Q: The target is a DUF3199 family protein from Eubacteriales: MADRPWVTPEEVKEYSEIPAVQQRSDARLTVDIARAEQYVITYTHNSFKEGDLPQAVKTAVLILAEAYGHNSAIAAREVKSETFDDYSYTAETSQISIEALDLAALLDDYVKAEPRNGVTLRMRKL

The starting antibody Fv, numbered sequentially along each chain, is: VH: QVQLQETGGGLVQPGGSMKISCVTSGFLFFVFSMSWVRQSPGKGLEWVAEIAPELRGSTTYYAPSVKGRFTVSRDDSQNMVYLQMNNLRAEDTGIYYCAQFQRHGRYLHYWGQGTTVTVSS VL: DIVLTQTPLTLPVSPGQRATISCRASQSLYENGINYLNWYQQKPGQPPKLLVHAASKLASGVPARFSGSGSGTDFTLTIHPVEPEDFATYYCQQYRNNRWTFGGGTKLEIK

Structure prediction before any mutation:
């Protein structure tokens, strides 16, 4: 079954050790998941509409959704907060680099060949 | 849809052993801790054991009444959780449920239908 | 361990009336802005079903006639109006330090 969403907000919360992600609303996590799914689709050239969705792909979506949710929560807190008051809070305010996530190990086996019709379709922001 | 199904219950004599199983589907089993909870007439619900997912080290926890006698385990590739019960006593009689532990919220979200364990001479 | 004491043990009520069930914890269940007290419904022959988590948040699909309230050590589950399908046993539950505790249950009975 390859219908989106590929994972649930509850599954992202249970995967995550990051308190800001664990406390993030289901509505916001739904957006983070959609963003993660689009990243995977772009990376692999594969929308996974046929057949079973590989567990490695779901795992990549969990990792990405966590990172997107964390980064968004930090950006929102910086807009609203004027003070930071402990050492562990400072560790939680660092952005997660998407490039530093090791997604190739999860996704490379599922990368399809690019279309060869000579036209590149550009996706507008969703 | 989420499904949990326990199997393996039955009648066993005091001092005997039994292994019960729970198969799951419809959620990403490998991210969740799982719990065993039992229920006997007149005693209500009693937590038995918990096991963390492999990504959290498969750490196990037991109620004092079963520690040393029961062993919880899991097979994340098969979406299965197991409970090995040794040196069974009459007070272990009850319906045994497996349940999905939502750790961040500290609750049991989805429960199986249960399997009955009867410890009797 | 944290002890959860439910009152009453049995609660006779007529359909259409209000039912109020109490759960008292031997220690505060408030941590980091959240009261970690949950409520379950169990009908005969069925597993428990989550109704309320974090003291007051309804689980998906639970009718609005159910509500949870309270903080710290004292918590209440309220059903108003009581419907015929609500006659069941209700349990409160907490989890702390890798230990689960359930209340003794409150059986809601038709009056």

A: Every structure and binding outcome here is computed, not measured.

Q: Should heavy-chain V31L/H104N be considered a gain-of-binding variant?

A: No, predicted binding falls sharply. In CDR-H1, Leu31 loses valine's contact with target Glu14. In CDR-H3, Asn104 gives up histidine's hydrogen bonds to that glutamate, bonding to the target's Lys13 backbone instead. Heavy-chain Arg56 also loses its salt bridge to target Glu17. Both swaps loosen the hold on Glu14, which may explain the drop.

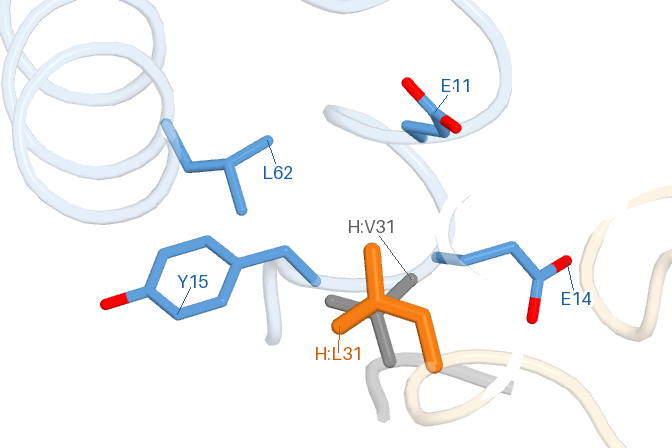
Heavy-chain V31L near target Glu11, Glu14 and Tyr15, with the old side chain gray, the new orange and the target blue. Dashes in these pictures mark polar contacts in a single prediction; a bond that most other predictions lack is treated as absent in the text.

Q: Is heavy-chain F30I/R56W/Y110G an upgrade over the running best?

A: No, it's a large predicted downgrade, with no reliable pose. Phe30 in CDR-H1 had rested against target Gln55 and Leu62, while Tyr110 in CDR-H3 only grazed Glu10. Arg56 in CDR-H2 had paired with target Glu17 and bonded to the Glu14 and Tyr15 backbone, a charged role tryptophan cannot fill.

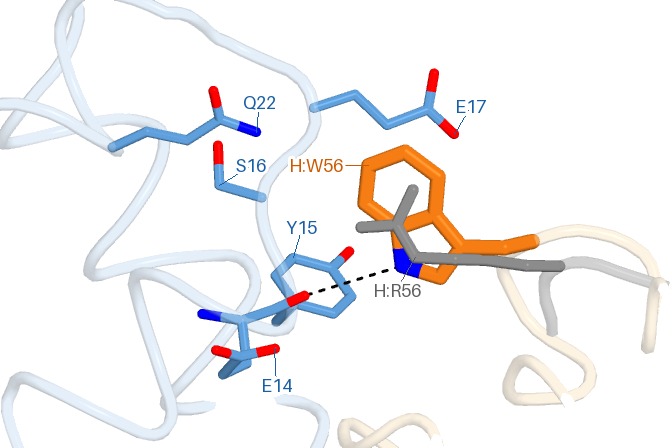
Heavy-chain R56W near target Glu14, Tyr15 and Glu17.

Q: Does binding survive heavy-chain F27I/R56G/Y110F intact?

A: No, it is predicted to weaken greatly, and the placement is uncertain. Phe27 in CDR-H1 and Tyr110 only brushed the target, so losing the arginine is the likeliest cause.

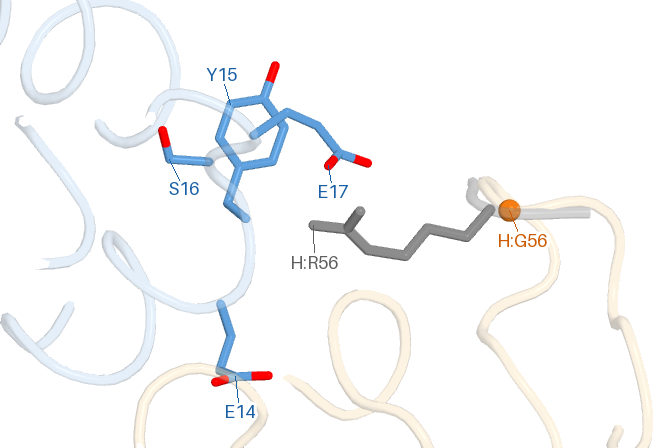
Heavy-chain R56G, overlaid on the earlier pose, near target Glu14 and Glu17.

Q: Does heavy-chain F32E/H104Y disrupt association with the target?

A: Yes, severely in the prediction, leaving no dependable pose. Phe32 in CDR-H1 had lain against target Glu10, Glu11 and Glu14, which would probably repel another glutamate. Tyrosine's own effect can't be separated here.

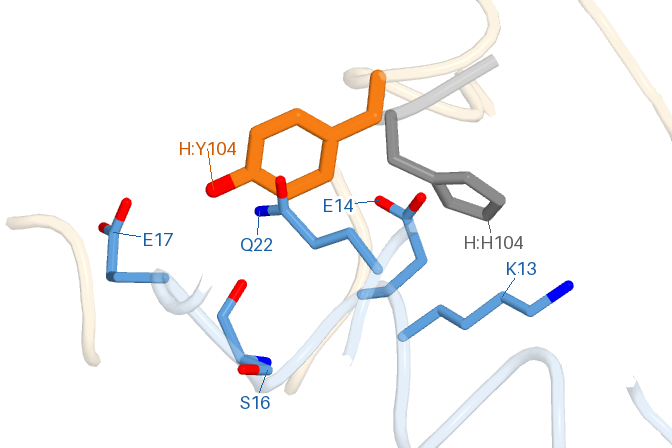
Heavy-chain H104Y, overlaid on the earlier pose, near target Lys13, Glu14 and Gln22.

Q: Does heavy-chain L28S/Q102V count as a gain-of-binding variant?

A: Yes, it gains predicted binding and becomes the running best. Ser28 in CDR-H1 sheds leucine's contacts with target Val7, Lys58 and Leu62, but adds a side-chain hydrogen bond to Glu11 alongside the backbone one. Heavy-chain Phe30 now reaches Lys58. Val102 in CDR-H3 still touches target Glu10, losing glutamine's hydrogen bond there and its Glu14 contact. Either swap could drive the gain.

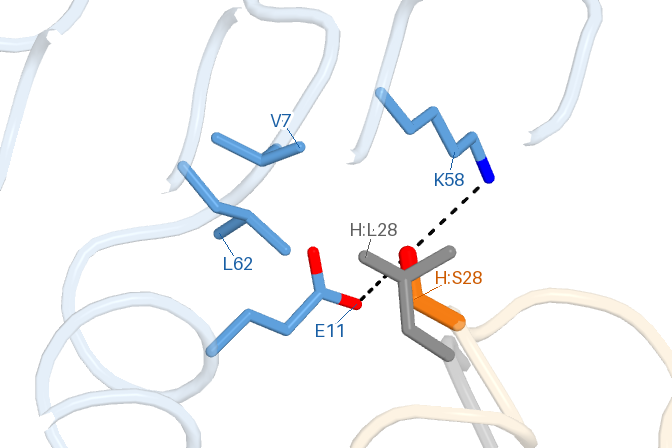
Heavy-chain L28S near target Val7, Glu11, Lys58 and Leu62.

Q: Is heavy-chain F30M/V31I an upgrade?

A: No, it's a predicted downgrade. Phe30 covered target Gln55, Lys58 and Leu62, whereas methionine only skims Gln55 and Thr59. Ile31 keeps valine's contacts and adds Leu62, apparently too little to replace the ring.

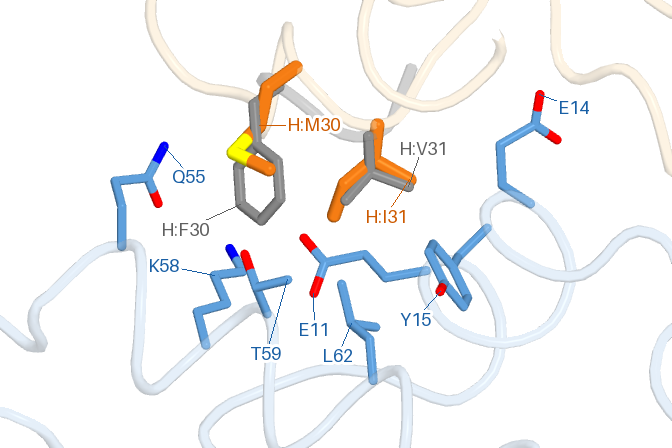
Heavy-chain F30M/V31I near target Tyr15, Gln55, Lys58 and Leu62.

Q: Does binding come through heavy-chain F32Y/L55H intact?

A: Yes, and it is predicted to improve, so both swaps carry forward. Tyr32 keeps target Glu11 and Glu14 but leaves Glu10. His55 in CDR-H2 meets target Tyr15, as leucine did, and heavy-chain Arg56 adds a bond to the target's Ser16 backbone. More polar side chains may suit this acidic surface, though the contacts don't clearly explain the gain.

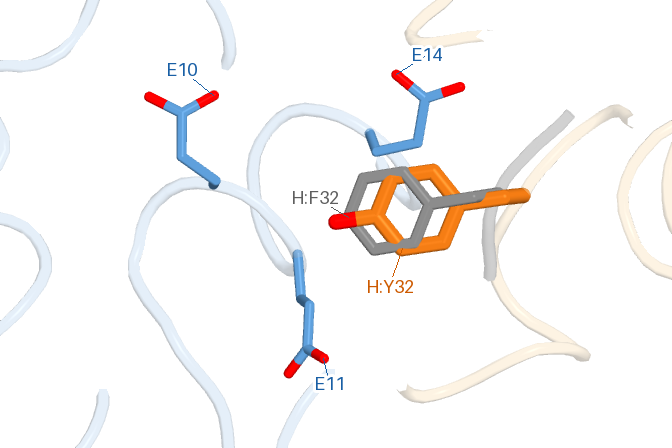
Heavy-chain F32Y near target Glu10, Glu11 and Glu14.

Q: Does heavy-chain F30K/V31K/F101K disrupt association?

A: Yes, predicted association suffers badly, with no trustworthy pose. Phe101 in CDR-H3 only grazed target Glu14, but Phe30 and Val31 supplied close nonpolar contact. Lysines probably fit poorly against target Leu62 and Tyr15, despite the glutamates nearby.

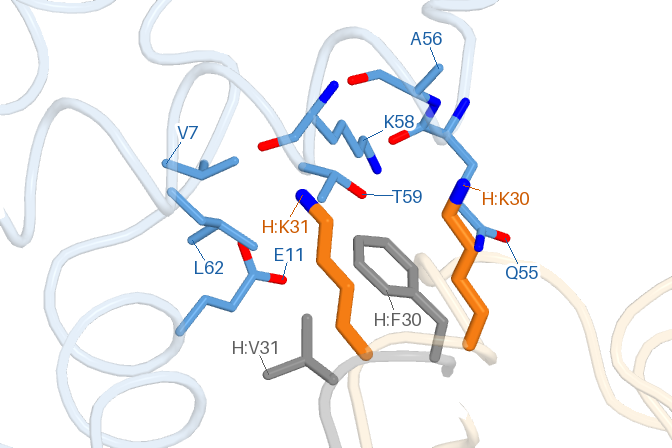
Heavy-chain F30K/V31K, overlaid on the earlier pose, near target Glu11, Lys58 and Leu62.

Q: Should heavy-chain Y32E/F101H be considered a gain-of-binding variant?

A: No, it loses much of its predicted binding and has no settled pose. Phe101 was peripheral, while Tyr32 lay against target Glu11 and Glu14. Glutamate at 32 again accompanies a steep loss, consistent with charge repulsion.

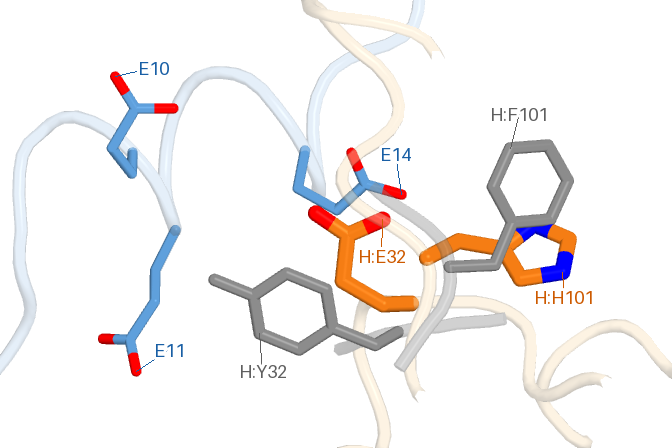
Heavy-chain Y32E/F101H, overlaid on the earlier pose, near target Glu10, Glu11 and Glu14.

Q: Is heavy-chain H104Y/G105K with light-chain K57T an upgrade?

A: Yes, it's a predicted upgrade and the new running best. By now His104 bonds to target Glu10 too. Tyrosine keeps that bond, the backbone bond to Glu14 and the Lys13 contact, loses the side-chain bond to Glu14, and reaches Gln22. Heavy-chain 105 in CDR-H3 and light-chain 57 in CDR-L2 make no lasting contact before or after, though they could act indirectly. The earlier F32E/H104Y loss now points more toward its glutamate.

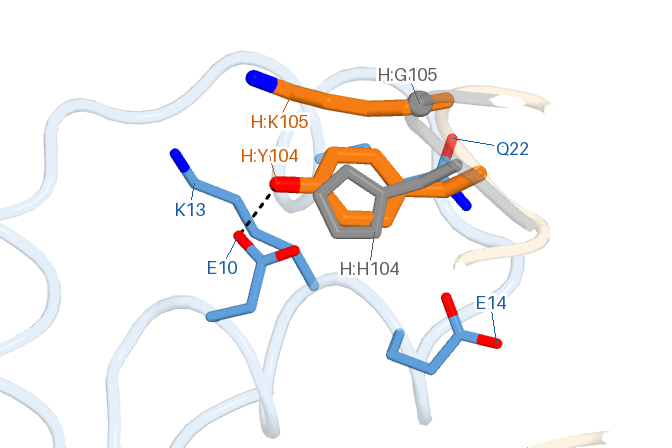
Heavy-chain H104Y/G105K near target Glu10, Lys13, Glu14 and Gln22.

Q: Does binding survive heavy-chain S28G/Y107F intact?

A: Yes, predicted binding is about the same, and the running best stays. Gly28 loses serine's side-chain bonds to target Glu11 and Lys58 but keeps the backbone bond to Glu11, suggesting the hydroxyl is dispensable. Position 107 in CDR-H3 loses only a faint touch on target Glu10.

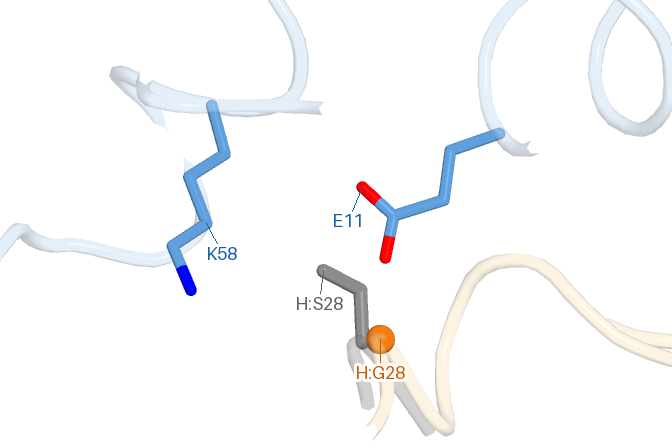
Heavy-chain S28G near target Glu11 and Lys58.

Q: Does heavy-chain Y32H/R56N disrupt association?

A: Yes, predicted association weakens. His32 keeps target Glu14 but loses Glu11, as does heavy-chain Val31. Short, neutral Asn56 hardly reaches target Glu17, forfeiting arginine's salt bridge and its bond to the Glu14 backbone.

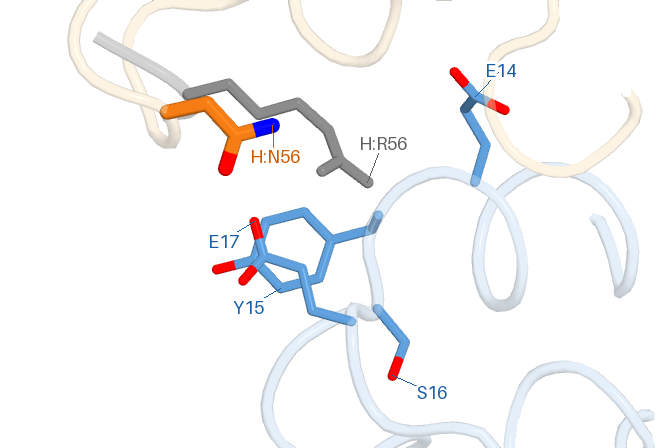
Heavy-chain R56N near target Glu14 and Glu17.

Q: Is heavy-chain F30W/Y32H a gain-of-binding variant?

A: No, it loses predicted binding. Trp30 meets the same target residues as phenylalanine, but His32 again misses target Glu11, and heavy-chain Ser28 loses its bond to Lys58. The smaller ring at 32 may be a recurring weakness.

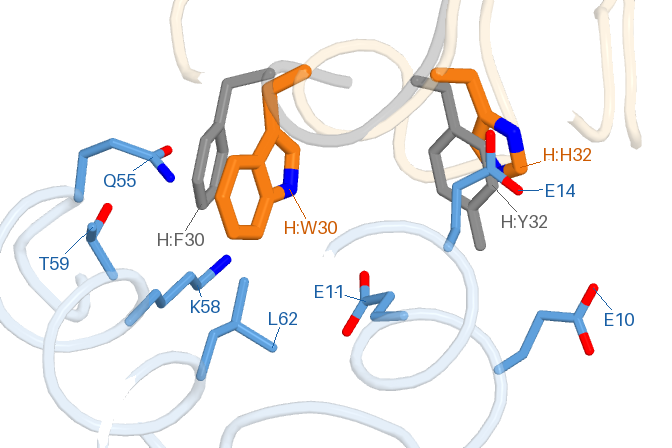
Heavy-chain F30W/Y32H near target Glu11, Glu14, Lys58 and Leu62.

Q: Is heavy-chain F30Y/F101K an upgrade over the running best?

A: No, it's a predicted downgrade. Tyr30 keeps phenylalanine's partners, and position 101 still only brushes target Glu14. Heavy-chain Arg56 and Arg103 gain bonds to the target backbone, but Val31 loses target Glu11 and Tyr15, and Ser28 loses Lys58. Either swap may be nudging CDR-H1 out of place.

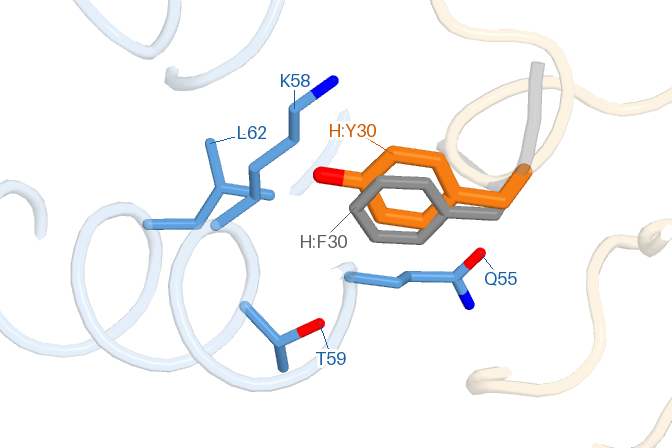
Heavy-chain F30Y near target Gln55, Lys58 and Leu62.

Q: Does binding survive heavy-chain F101Y/R103K/Y104F intact?

A: No, it is predicted to weaken. Tyr101 stays peripheral, and Lys103 in CDR-H3 keeps its backbone bond to target Glu14. Phe104 loses the hydrogen bond to target Glu10 and the Gln22 contact, making the missing hydroxyl the leading suspect.

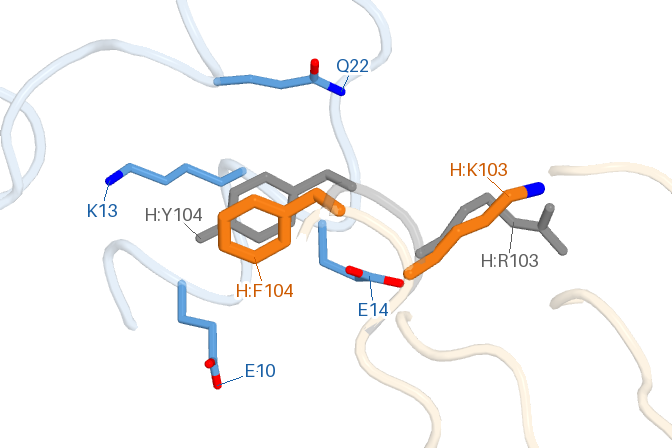
Heavy-chain R103K/Y104F near target Glu10, Glu14 and Gln22.

Q: Does heavy-chain H55Y/F101L disrupt association?

A: No, predicted association is essentially unaffected, and the running best stands. Tyr55 still meets target Tyr15, and Leu101 still skims Glu14. Heavy-chain Arg56 gains a bond to the Tyr15 backbone, while Val31 loses Tyr15 and Ser28 loses target Lys58, perhaps an even trade.

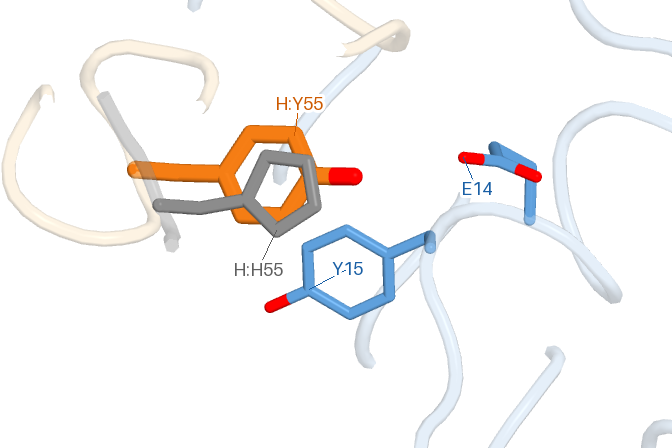
Heavy-chain H55Y near target Glu14 and Tyr15.

Q: Should heavy-chain S28K/Y104K be considered a gain-of-binding variant?

A: No, predicted binding drops steeply. Lys28 forms a salt bridge with target Glu11 and bonds to the Trp6 backbone. But Lys104 loses tyrosine's Glu10 bond and its fit against Glu10, Glu14 and Gln22, and heavy-chain Arg56 loses its Glu17 salt bridge. Added positive charge apparently cannot make up for that.

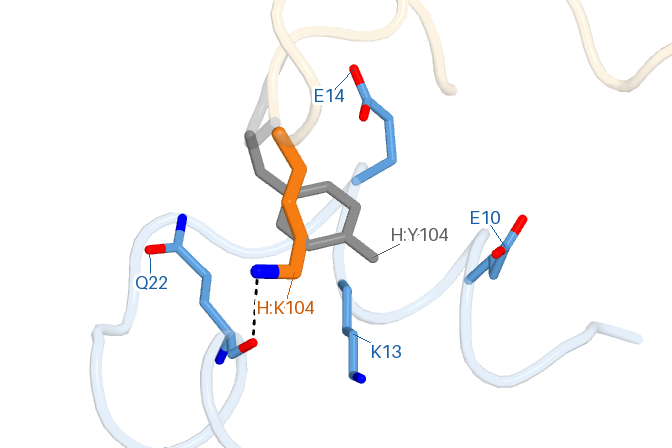
Heavy-chain Y104K near target Glu10, Lys13, Glu14 and Gln22.

Q: Which candidate is best overall?

A: The one combining heavy-chain L28S/F32Y/L55H/Q102V/H104Y/G105K with light-chain K57T. It is predicted to bind far better than the start, with a confidently modelled interface.

Its sequence is: VH: QVQLQETGGGLVQPGGSMKISCVTSGFSFFVYSMSWVRQSPGKGLEWVAEIAPEHRGSTTYYAPSVKGRFTVSRDDSQNMVYLQMNNLRAEDTGIYYCAQFVRYKRYLHYWGQGTTVTVSS VL: DIVLTQTPLTLPVSPGQRATISCRASQSLYENGINYLNWYQQKPGQPPKLLVHAASTLASGVPARFSGSGSGTDFTLTIHPVEPEDFATYYCQQYRNNRWTFGGGTKLEIK

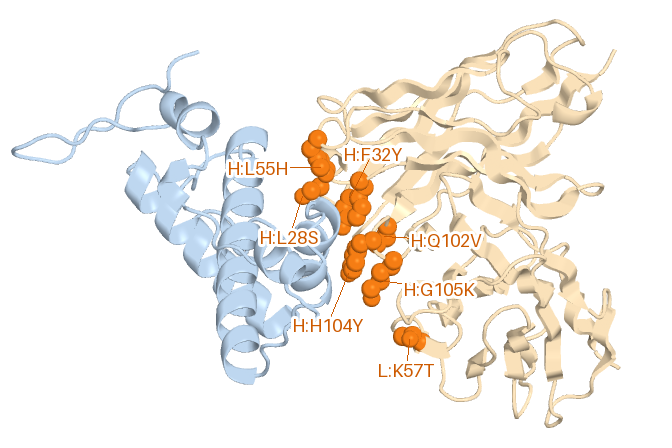
The final complex, with the target pale blue, the binder pale orange and changed side chains as orange spheres.

Q: What does this target want from a binder?

A: The predictions favor heavy-chain loops gripping the acidic helix that carries target Glu10, Glu11 and Glu14, with backbone bonds from position 28 to Glu11 and from 103 and 104 to Glu14. They favor a small residue at 28, Phe30 against target Gln55, Lys58 and Leu62, compact Val31 beside Tyr15, and Tyr32 over Glu11 and Glu14. Histidine or tyrosine at 55 suits target Tyr15, Arg56 pairs with Glu17, and Tyr104 offers both a broad ring and a bond to Glu10.

Because the swaps came in groups, individual preferences remain inferences. The predictions argue against glutamate or histidine at heavy-chain 32, replacing Phe30 or Arg56, and trading close-fitting side chains for lysines just because the surface is acidic.